# A nanobody against YhcF, one design at a time

Our target is YhcF, a GntR-family DNA-binding transcriptional regulator from Sphingobacterium.

Target sequence: MQFQTDKAIYIQIAEYVMEKILTGTWELDGKIPSVRDLGGEIEVNPNTVMRAYDKLQQQNIIYNKRGLGFFVAANAISLITNERKQHFIENEIPQIFRTMELLQISIDDIVELYNKHTS

Starting nanobody, numbered sequentially along the chain: QVQLAESGGGLVQAGGSLRLSCAASGRTSGLNFVGWFRQAPGKERDFVAGIVYSVGKLYYADSVKGRFTITRDNYKNTLYLQMDSLKPEDTAVYYCKGIVRDSSGGRYSNVWGQGTLVTVSS

The predicted pose of the binder on its target:
């Protein structure tokens, strides 16, 4: 696994885990690698992997069973999907609207562009 | 429900190209993911490439980045895997996989195609 320099390593590990879940490489309710095993596989300090797993646990995307390891939550795909959609609507769309206001781009212009894109 | 049918496998020389197709039929509106896994002899099934519709992203395994490309024909509900610069280590049975969300929205199920053999000779 190769890491980008413009983003914290533990965030990229969390994105890697979410990719494995979304593609079905790691199945819902399935066991995922231990912190140590994943750290060895992708050549990263286990503490950094644990930081990524802590983030994903706080989001309820994965869970820990004491003595058994980490598992993918049954609703993980829905949680990841809703988070991505909500981030786009709440954070990206308002910036687009502000730029449209400054450039005097109307909603009718956007409808026309959208129709061309979907045809 | 959802059925997947692969085609396009065959024998090719190293450095050559092939294009695989995965045609989806049935209740395709429930597909959250469609992509390719491959299984080399004596190995486990490995992820190759796919599209996650629910987050709008394409994903590629590191081993195929820059050589394999996913495209889609929405009219035919068909996903294509263009495989360029093929290597002998790409030799495997390639399976199309789908992850389908049920109509109630609470459950996901897997669907697999039958597989298509790709052989890359040196």
């Amino acid at each position: 696994m190769q890491f980008q320099t413009d983003k914290a390593i533990y965030i990229q590990i969390a994105e890697y885990v979410m990719e494995k879940i979304l593609t079905g490489t790691w199945e819902l309710d399935g066991k995922i690698p231990s912190v140590r095993d994943l750290g060895g596989e992708i050549e990263v300090n286990p503490n950094t992997v644990m930081r990524a797993y802590d983030k994903l646990q706080q989001q309820n995307i994965i869970y820990n069973k004491r003595g058994l390891g980490f598992f993918v939550a049954a609703n993980a795909i829905s949680l990841i999907t809703n988070e991505r959609k909500q981030h786009f609507i709440e954070n990206e769309i308002p910036q687009i609207f502000r730029t449209m206001e400054l450039l005097q781009i109307s909603i009718d212009d956007i409808v026309e562009l959208y129709n061309k894109h979907t045809s | 429900q959802v059925q997947l049918a692969e085609s396009g496998g065959g024998l090719v020389q190293a450095g050559g190209s092939l294009r695989l197709s995965c045609a989806a039929s049935g209740r395709t509106s429930g597909l959250n993911f469609v992509g390719w896994f491959r299984q080399a002899p004596g190995k486990e099934r490995d992820f190759v490439a796919g599209i996650v519709y629910s987050v709008g992203k394409l994903y590629y395994a590191d081993s195929v980045k820059g050589r394999f490309t996913i495209t889609r024909d929405n009219y035919k509900n068909t996903l294509y895997l263009q495989m360029d610069s093929l290597k002998p280590e790409d030799t495997a049975v390639y399976y199309c996989k789908g992850i389908v969300r049920d109509s109630s929205g609470g459950r996901y199920s897997n669907v697999w195609g039958q597989g298509t053999l790709v052989t890359v000779s040196s």

Every structure here is computed, and every effect comes from comparing predicted interfaces rather than from measurement.

## Asn110Asp

We begin in the binder's CDR3, where Asn110 only grazes the target's Glu27. With aspartate there, the predicted effect is negative. The substitution puts one negative charge close to another, and repulsion is the likely cost. The starting design remains the current lead.

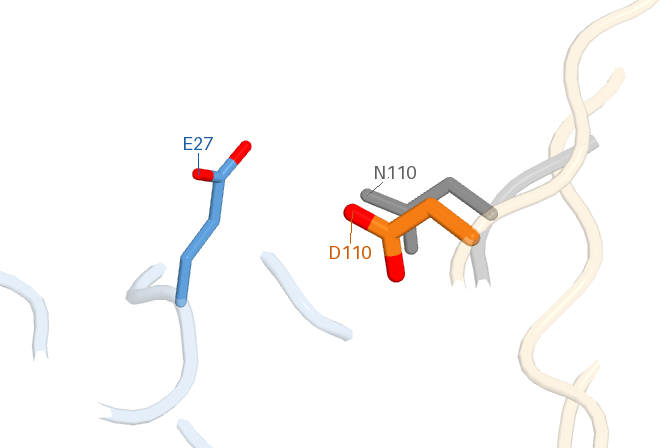
Asn110Asp beside target Glu27, with the old side chain in gray, the new one in orange and target residues in blue. The close-ups each come from a single predicted structure, whose polar contacts are dashed; some don't hold up in repeat predictions, and the text doesn't count them.

## Tyr59Asn + Tyr108Gly

In the binder's CDR2, Tyr59 rests on target Glu19 and Thr23. In CDR3, Tyr108 lies against target Leu28 and Ile77 and hydrogen-bonds to Ser78. Replacing both has a strongly negative predicted effect, and no reliable complex emerges. Losing two large rings probably removes too much contact surface, though we can't divide the blame.

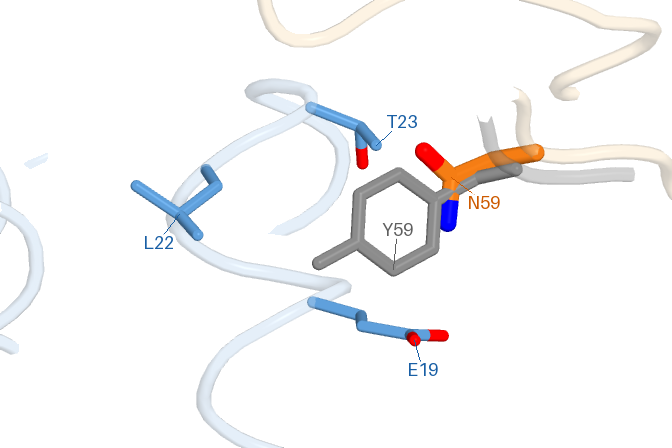
Tyr59Asn, with target Glu19, Leu22 and Thr23.

## Val52Thr + Ile99Arg

Val52, in CDR2, sits against target Leu22, while Ile99, in CDR3, brushes target Leu22, Thr23, Gly24 and Ile77. Here the predicted effect is negative.

Thr52 still meets Leu22. Arg99 leans on Ile77 and hydrogen-bonds to the Leu22 backbone, and binder Lys97 gains a salt bridge to target Glu27. Perhaps polar groups are costly to bury on this patch, but neither substitution is tested alone.

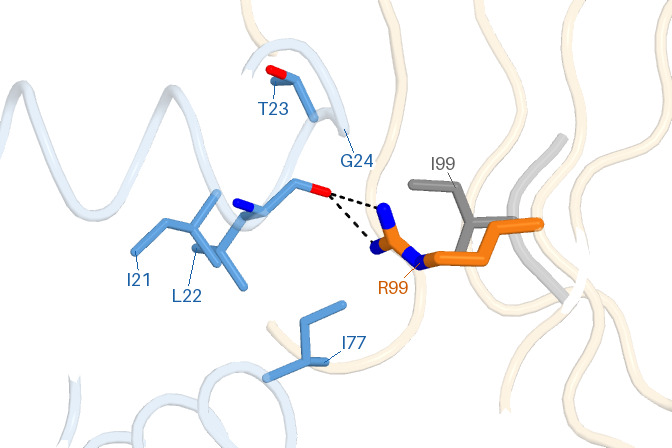
Ile99Arg, with target Ile21, Leu22, Thr23, Gly24 and Ile77.

## Phe33Ala + Tyr108His

Now take Phe33, in CDR1, which covers target Thr23, together with Tyr108, the ring by target Leu28, Ile77 and Ser78. The predicted effect is about neutral, so we keep the current lead.

Ala33 just reaches Leu22, and His108 retains only Ile77. Meanwhile, binder Val52 picks up Thr23 and Lys97 pairs with target Glu27, which may offset the losses.

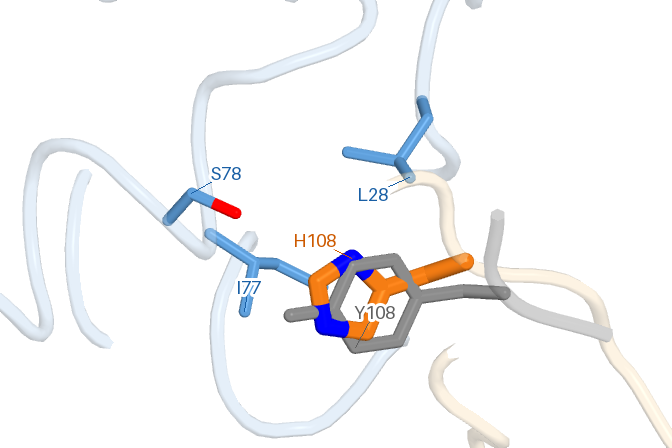
Tyr108His, with target Leu28, Ile77 and Ser78.

## Ile99Lys

What about changing only Ile99, with its light contacts around target Leu22 and Ile77? Lysine gives a negative predicted effect.

Yet Lys99 lies against Ile77, both it and binder Lys97 form salt bridges to target Glu27, and binder Asn110 adds a hydrogen bond there. Those contacts don't explain the result. Possibly they fail to repay the cost of taking a charge out of water.

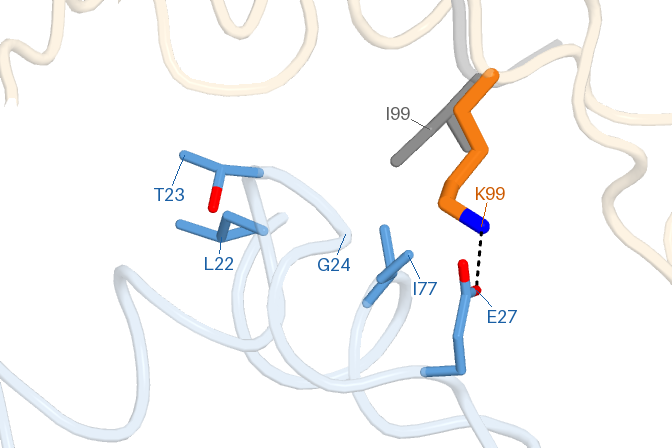
Ile99Lys, with target Leu22, Thr23, Gly24, Glu27 and Ile77.

## Tyr59His

Back in CDR2, the tyrosine on target Glu19 and Thr23 becomes histidine. The predicted effect comes out negative. His59 touches the same residues, so the partners alone tell us little. A smaller, more polar ring may cover this part of the helix less well.

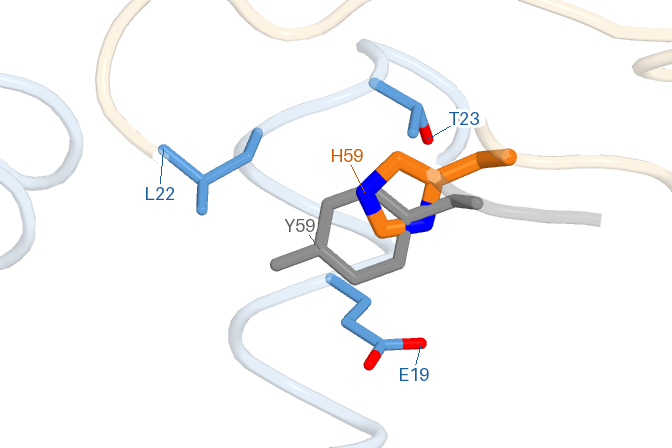
Tyr59His, with target Glu19, Leu22 and Thr23.

## Tyr59Asn

Asparagine now replaces that same tyrosine over Glu19 and Thr23, with no other substitution. Again we get a negative predicted effect.

Asn59 holds Thr23 but lets go of Glu19, and binder Val55 eases off target Leu22. A new salt bridge from binder Lys57 to Glu19 evidently doesn't replace the ring. The setback is milder than with Tyr108Gly included, suggesting that the glycine did harm of its own.

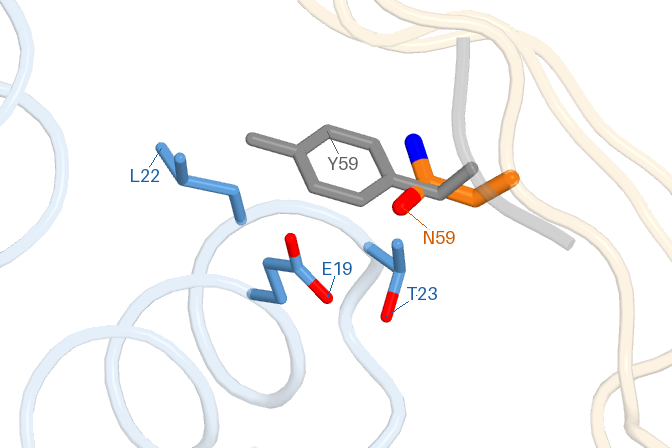
Tyr59Asn as a single substitution, with target Glu19, Leu22 and Thr23.

## Phe33Arg + Val55Glu

Phe33 contacts target Thr23, and Val55, in CDR2, contacts target Leu22 and Arg84. Make both charged, and the predicted effect is sharply negative, with no trustworthy binding pose. You might expect glutamate to suit Arg84, but both charges would also land near nonpolar Leu22. Either could be responsible.

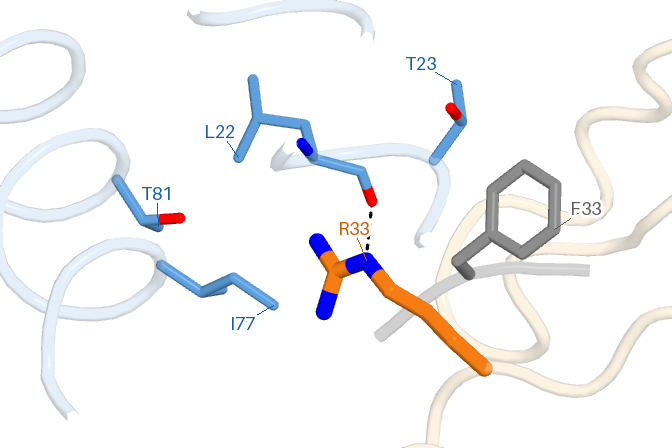
Phe33Arg, with target Leu22, Thr23, Ile77 and Thr81.

## Phe33Tyr + Tyr108Leu

This design adds a hydroxyl to the ring on target Thr23 and puts leucine in place of the ring by target Leu28, Ile77 and Ser78. Together they have a large negative predicted effect, and the nanobody can't be placed with confidence. Tyr33 may crowd its site, and leucine can't make the side-chain hydrogen bond to Ser78, but these are guesses.

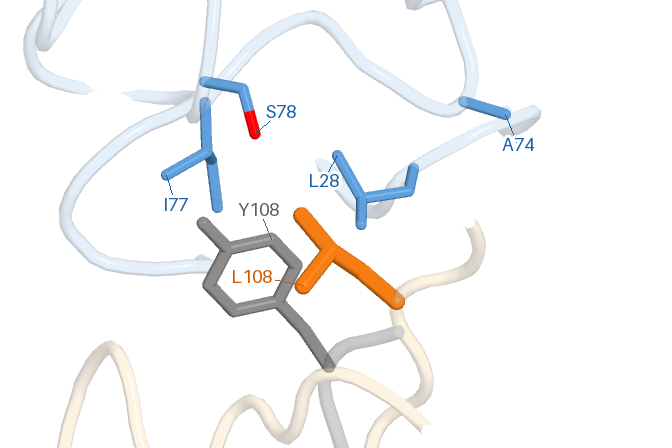
Tyr108Leu, with target Leu28, Ala74, Ile77 and Ser78.

## Tyr59Pro

Next, proline takes the place of Tyr59 against target Glu19 and Thr23. The predicted effect is strongly negative, leaving no dependable complex to inspect. Proline removes the aromatic surface, as asparagine did, and probably also distorts the binder's strand by restricting the backbone and removing its amide hydrogen.

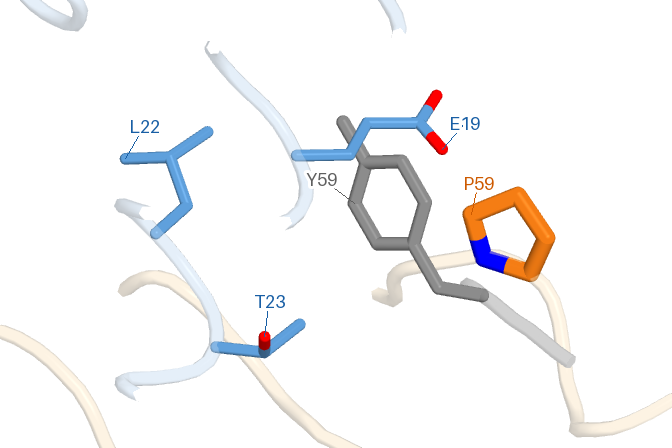
Tyr59Pro, with target Glu19, Leu22 and Thr23.

## Ile99Pro

In CDR3, proline replaces the isoleucine that skims target Leu22, Thr23, Gly24 and Ile77. We see a severely negative predicted effect and no convincing pose. Light as its contacts are, isoleucine may provide both nonpolar filling and a backbone shape that CDR3 needs.

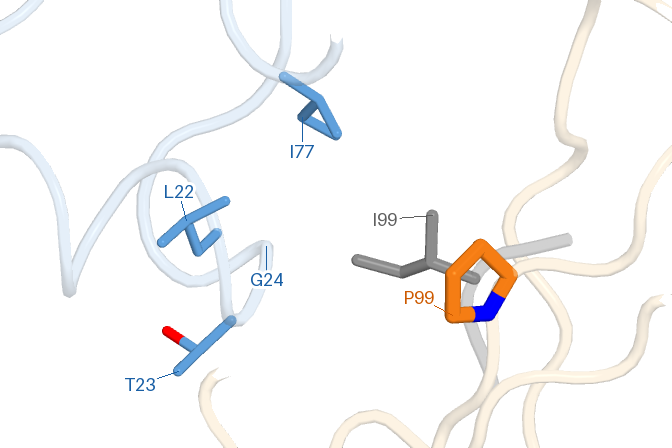
Ile99Pro laid onto the earlier design's pose, with target Leu22, Thr23, Gly24 and Ile77.

## Phe33Tyr + Tyr59Trp

Binder Phe33 and Tyr59 both touch target Thr23, and Tyr59 also reaches Glu19. Enlarging both makes the predicted effect strongly negative, and the binding pose becomes uncertain. Crowding around Thr23 is plausible. Both designs containing Tyr33 have lost their pose, but neither isolates it.

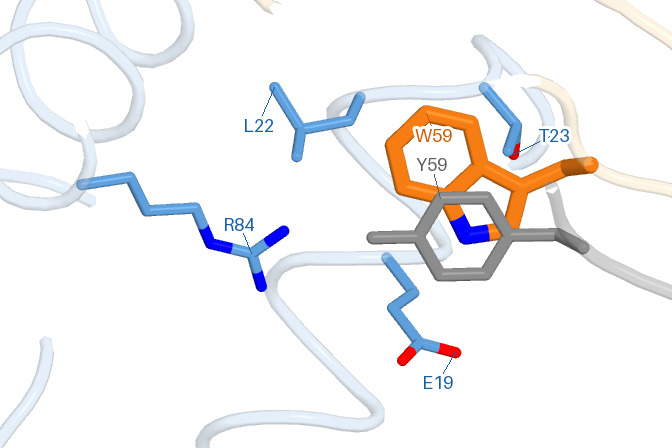
Tyr59Trp, with target Glu19, Leu22, Thr23 and Arg84.

## Asn32Leu

Asn32, in CDR1, makes only glancing contact with target Ile77. For leucine, the predicted effect is negative. Leu32 still hardly reaches Ile77, and binder Tyr108 loses its packing against target Leu28. The substitution seems to disturb a neighbouring loop without gaining useful contact, so the starting design is still the current lead.

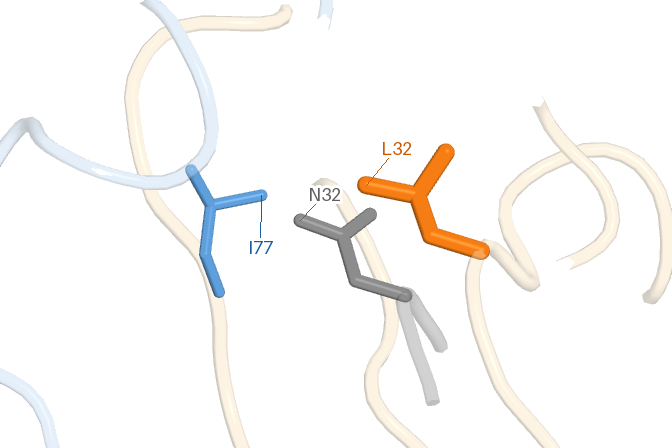
Asn32Leu, with target Ile77.

## Gly106Asn + Tyr108His

Both positions are in CDR3. Gly106 has no consistent target contact, while Tyr108 meets target Leu28, Ile77 and Ser78. The predicted effect is positive, and this design becomes the current lead.

His108 nestles against Ile77 and Ser78, Asn106 brushes target Asn75 and Ser78, and the backbone of binder Gly105 hydrogen-bonds to Ser78. Elsewhere, binder Val55 loosens from target Leu22. CDR3 may now settle more closely on the helix. His108 was also in a neutral pair, so we can't credit either substitution alone.

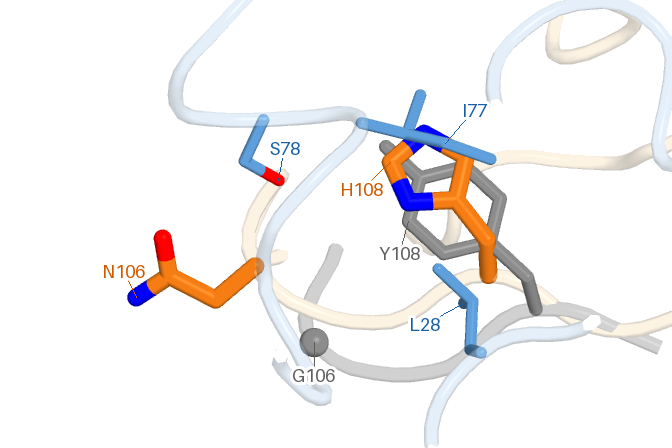
Gly106Asn + Tyr108His, with target Leu28, Ile77 and Ser78.

## Val55Phe

In the current lead, which carries Asn106 and His108, Val55 only skims target Leu22 and Arg84. Phenylalanine there has a positive predicted effect, and we carry it forward.

Phe55 packs against target Leu22, Ile80 and Arg84, and binder Ser54 gains a backbone hydrogen bond with Arg84. The ring probably fills nonpolar space that valine couldn't span, helped by the hydrocarbon part of the arginine side chain.

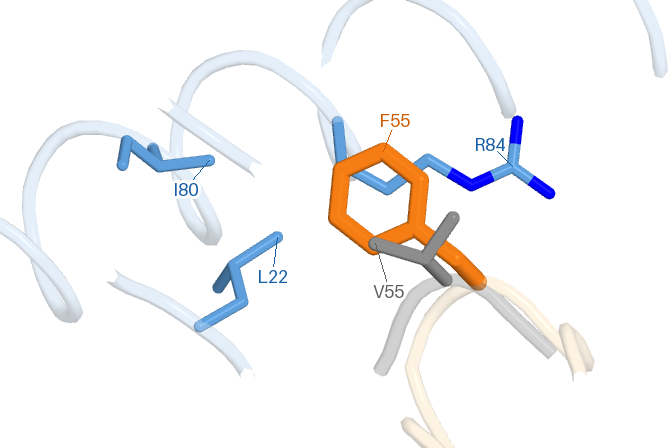
Val55Phe, with target Leu22, Ile80 and Arg84.

## What this target wants

The best design overall is Val55Phe + Gly106Asn + Tyr108His. Its predicted effect relative to the start is strongly positive, although confidence in the modelled interface is only moderate.

Final sequence: QVQLAESGGGLVQAGGSLRLSCAASGRTSGLNFVGWFRQAPGKERDFVAGIVYSFGKLYYADSVKGRFTITRDNYKNTLYLQMDSLKPEDTAVYYCKGIVRDSSGNRHSNVWGQGTLVTVSS

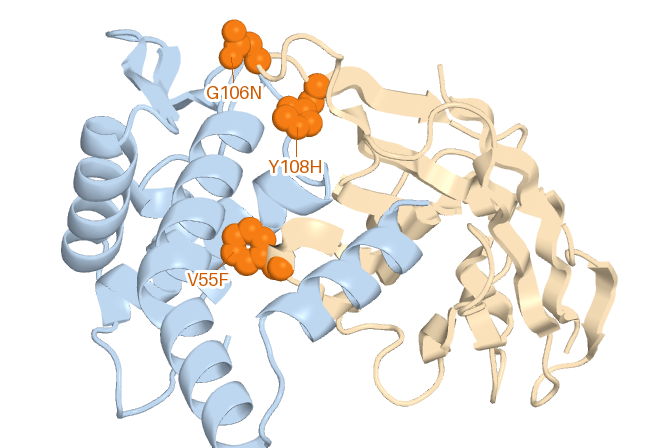
The whole final complex, with the target in pale blue, the binder in pale orange and side chains that differ from the start as orange spheres.

The predictions favor nonpolar and aromatic cover over two target helices. That means phenylalanine at binder position 55, against target Leu22, Ile80 and Arg84, and tyrosine at 59, over Glu19 and Thr23. Binder Val52 on Leu22, Phe33 and framework Phe47 on Thr23, and framework Phe37 on the loop residue Thr25 complete this surface. Phe33 may be negotiable, since alanine was tolerated alongside His108.

In CDR3, they favor uncharged Ile99 against target Ile77, and His108 together with Asn106, with the Gly105 backbone bonding to Ser78. Target Glu27 is suited by a salt bridge from binder Lys97, which also bonds to the Gly24 backbone, and a hydrogen bond from neutral Asn110.

They disfavor an acid at binder position 110, lysine at 99, leucine at 32, smaller polar residues at 59, and proline at 59 or 99. Paired charges at 33 and 55, or larger rings at both 33 and 59, also fare badly. And an extra salt bridge is not enough by itself: several designs gain one and are still predicted to be worse.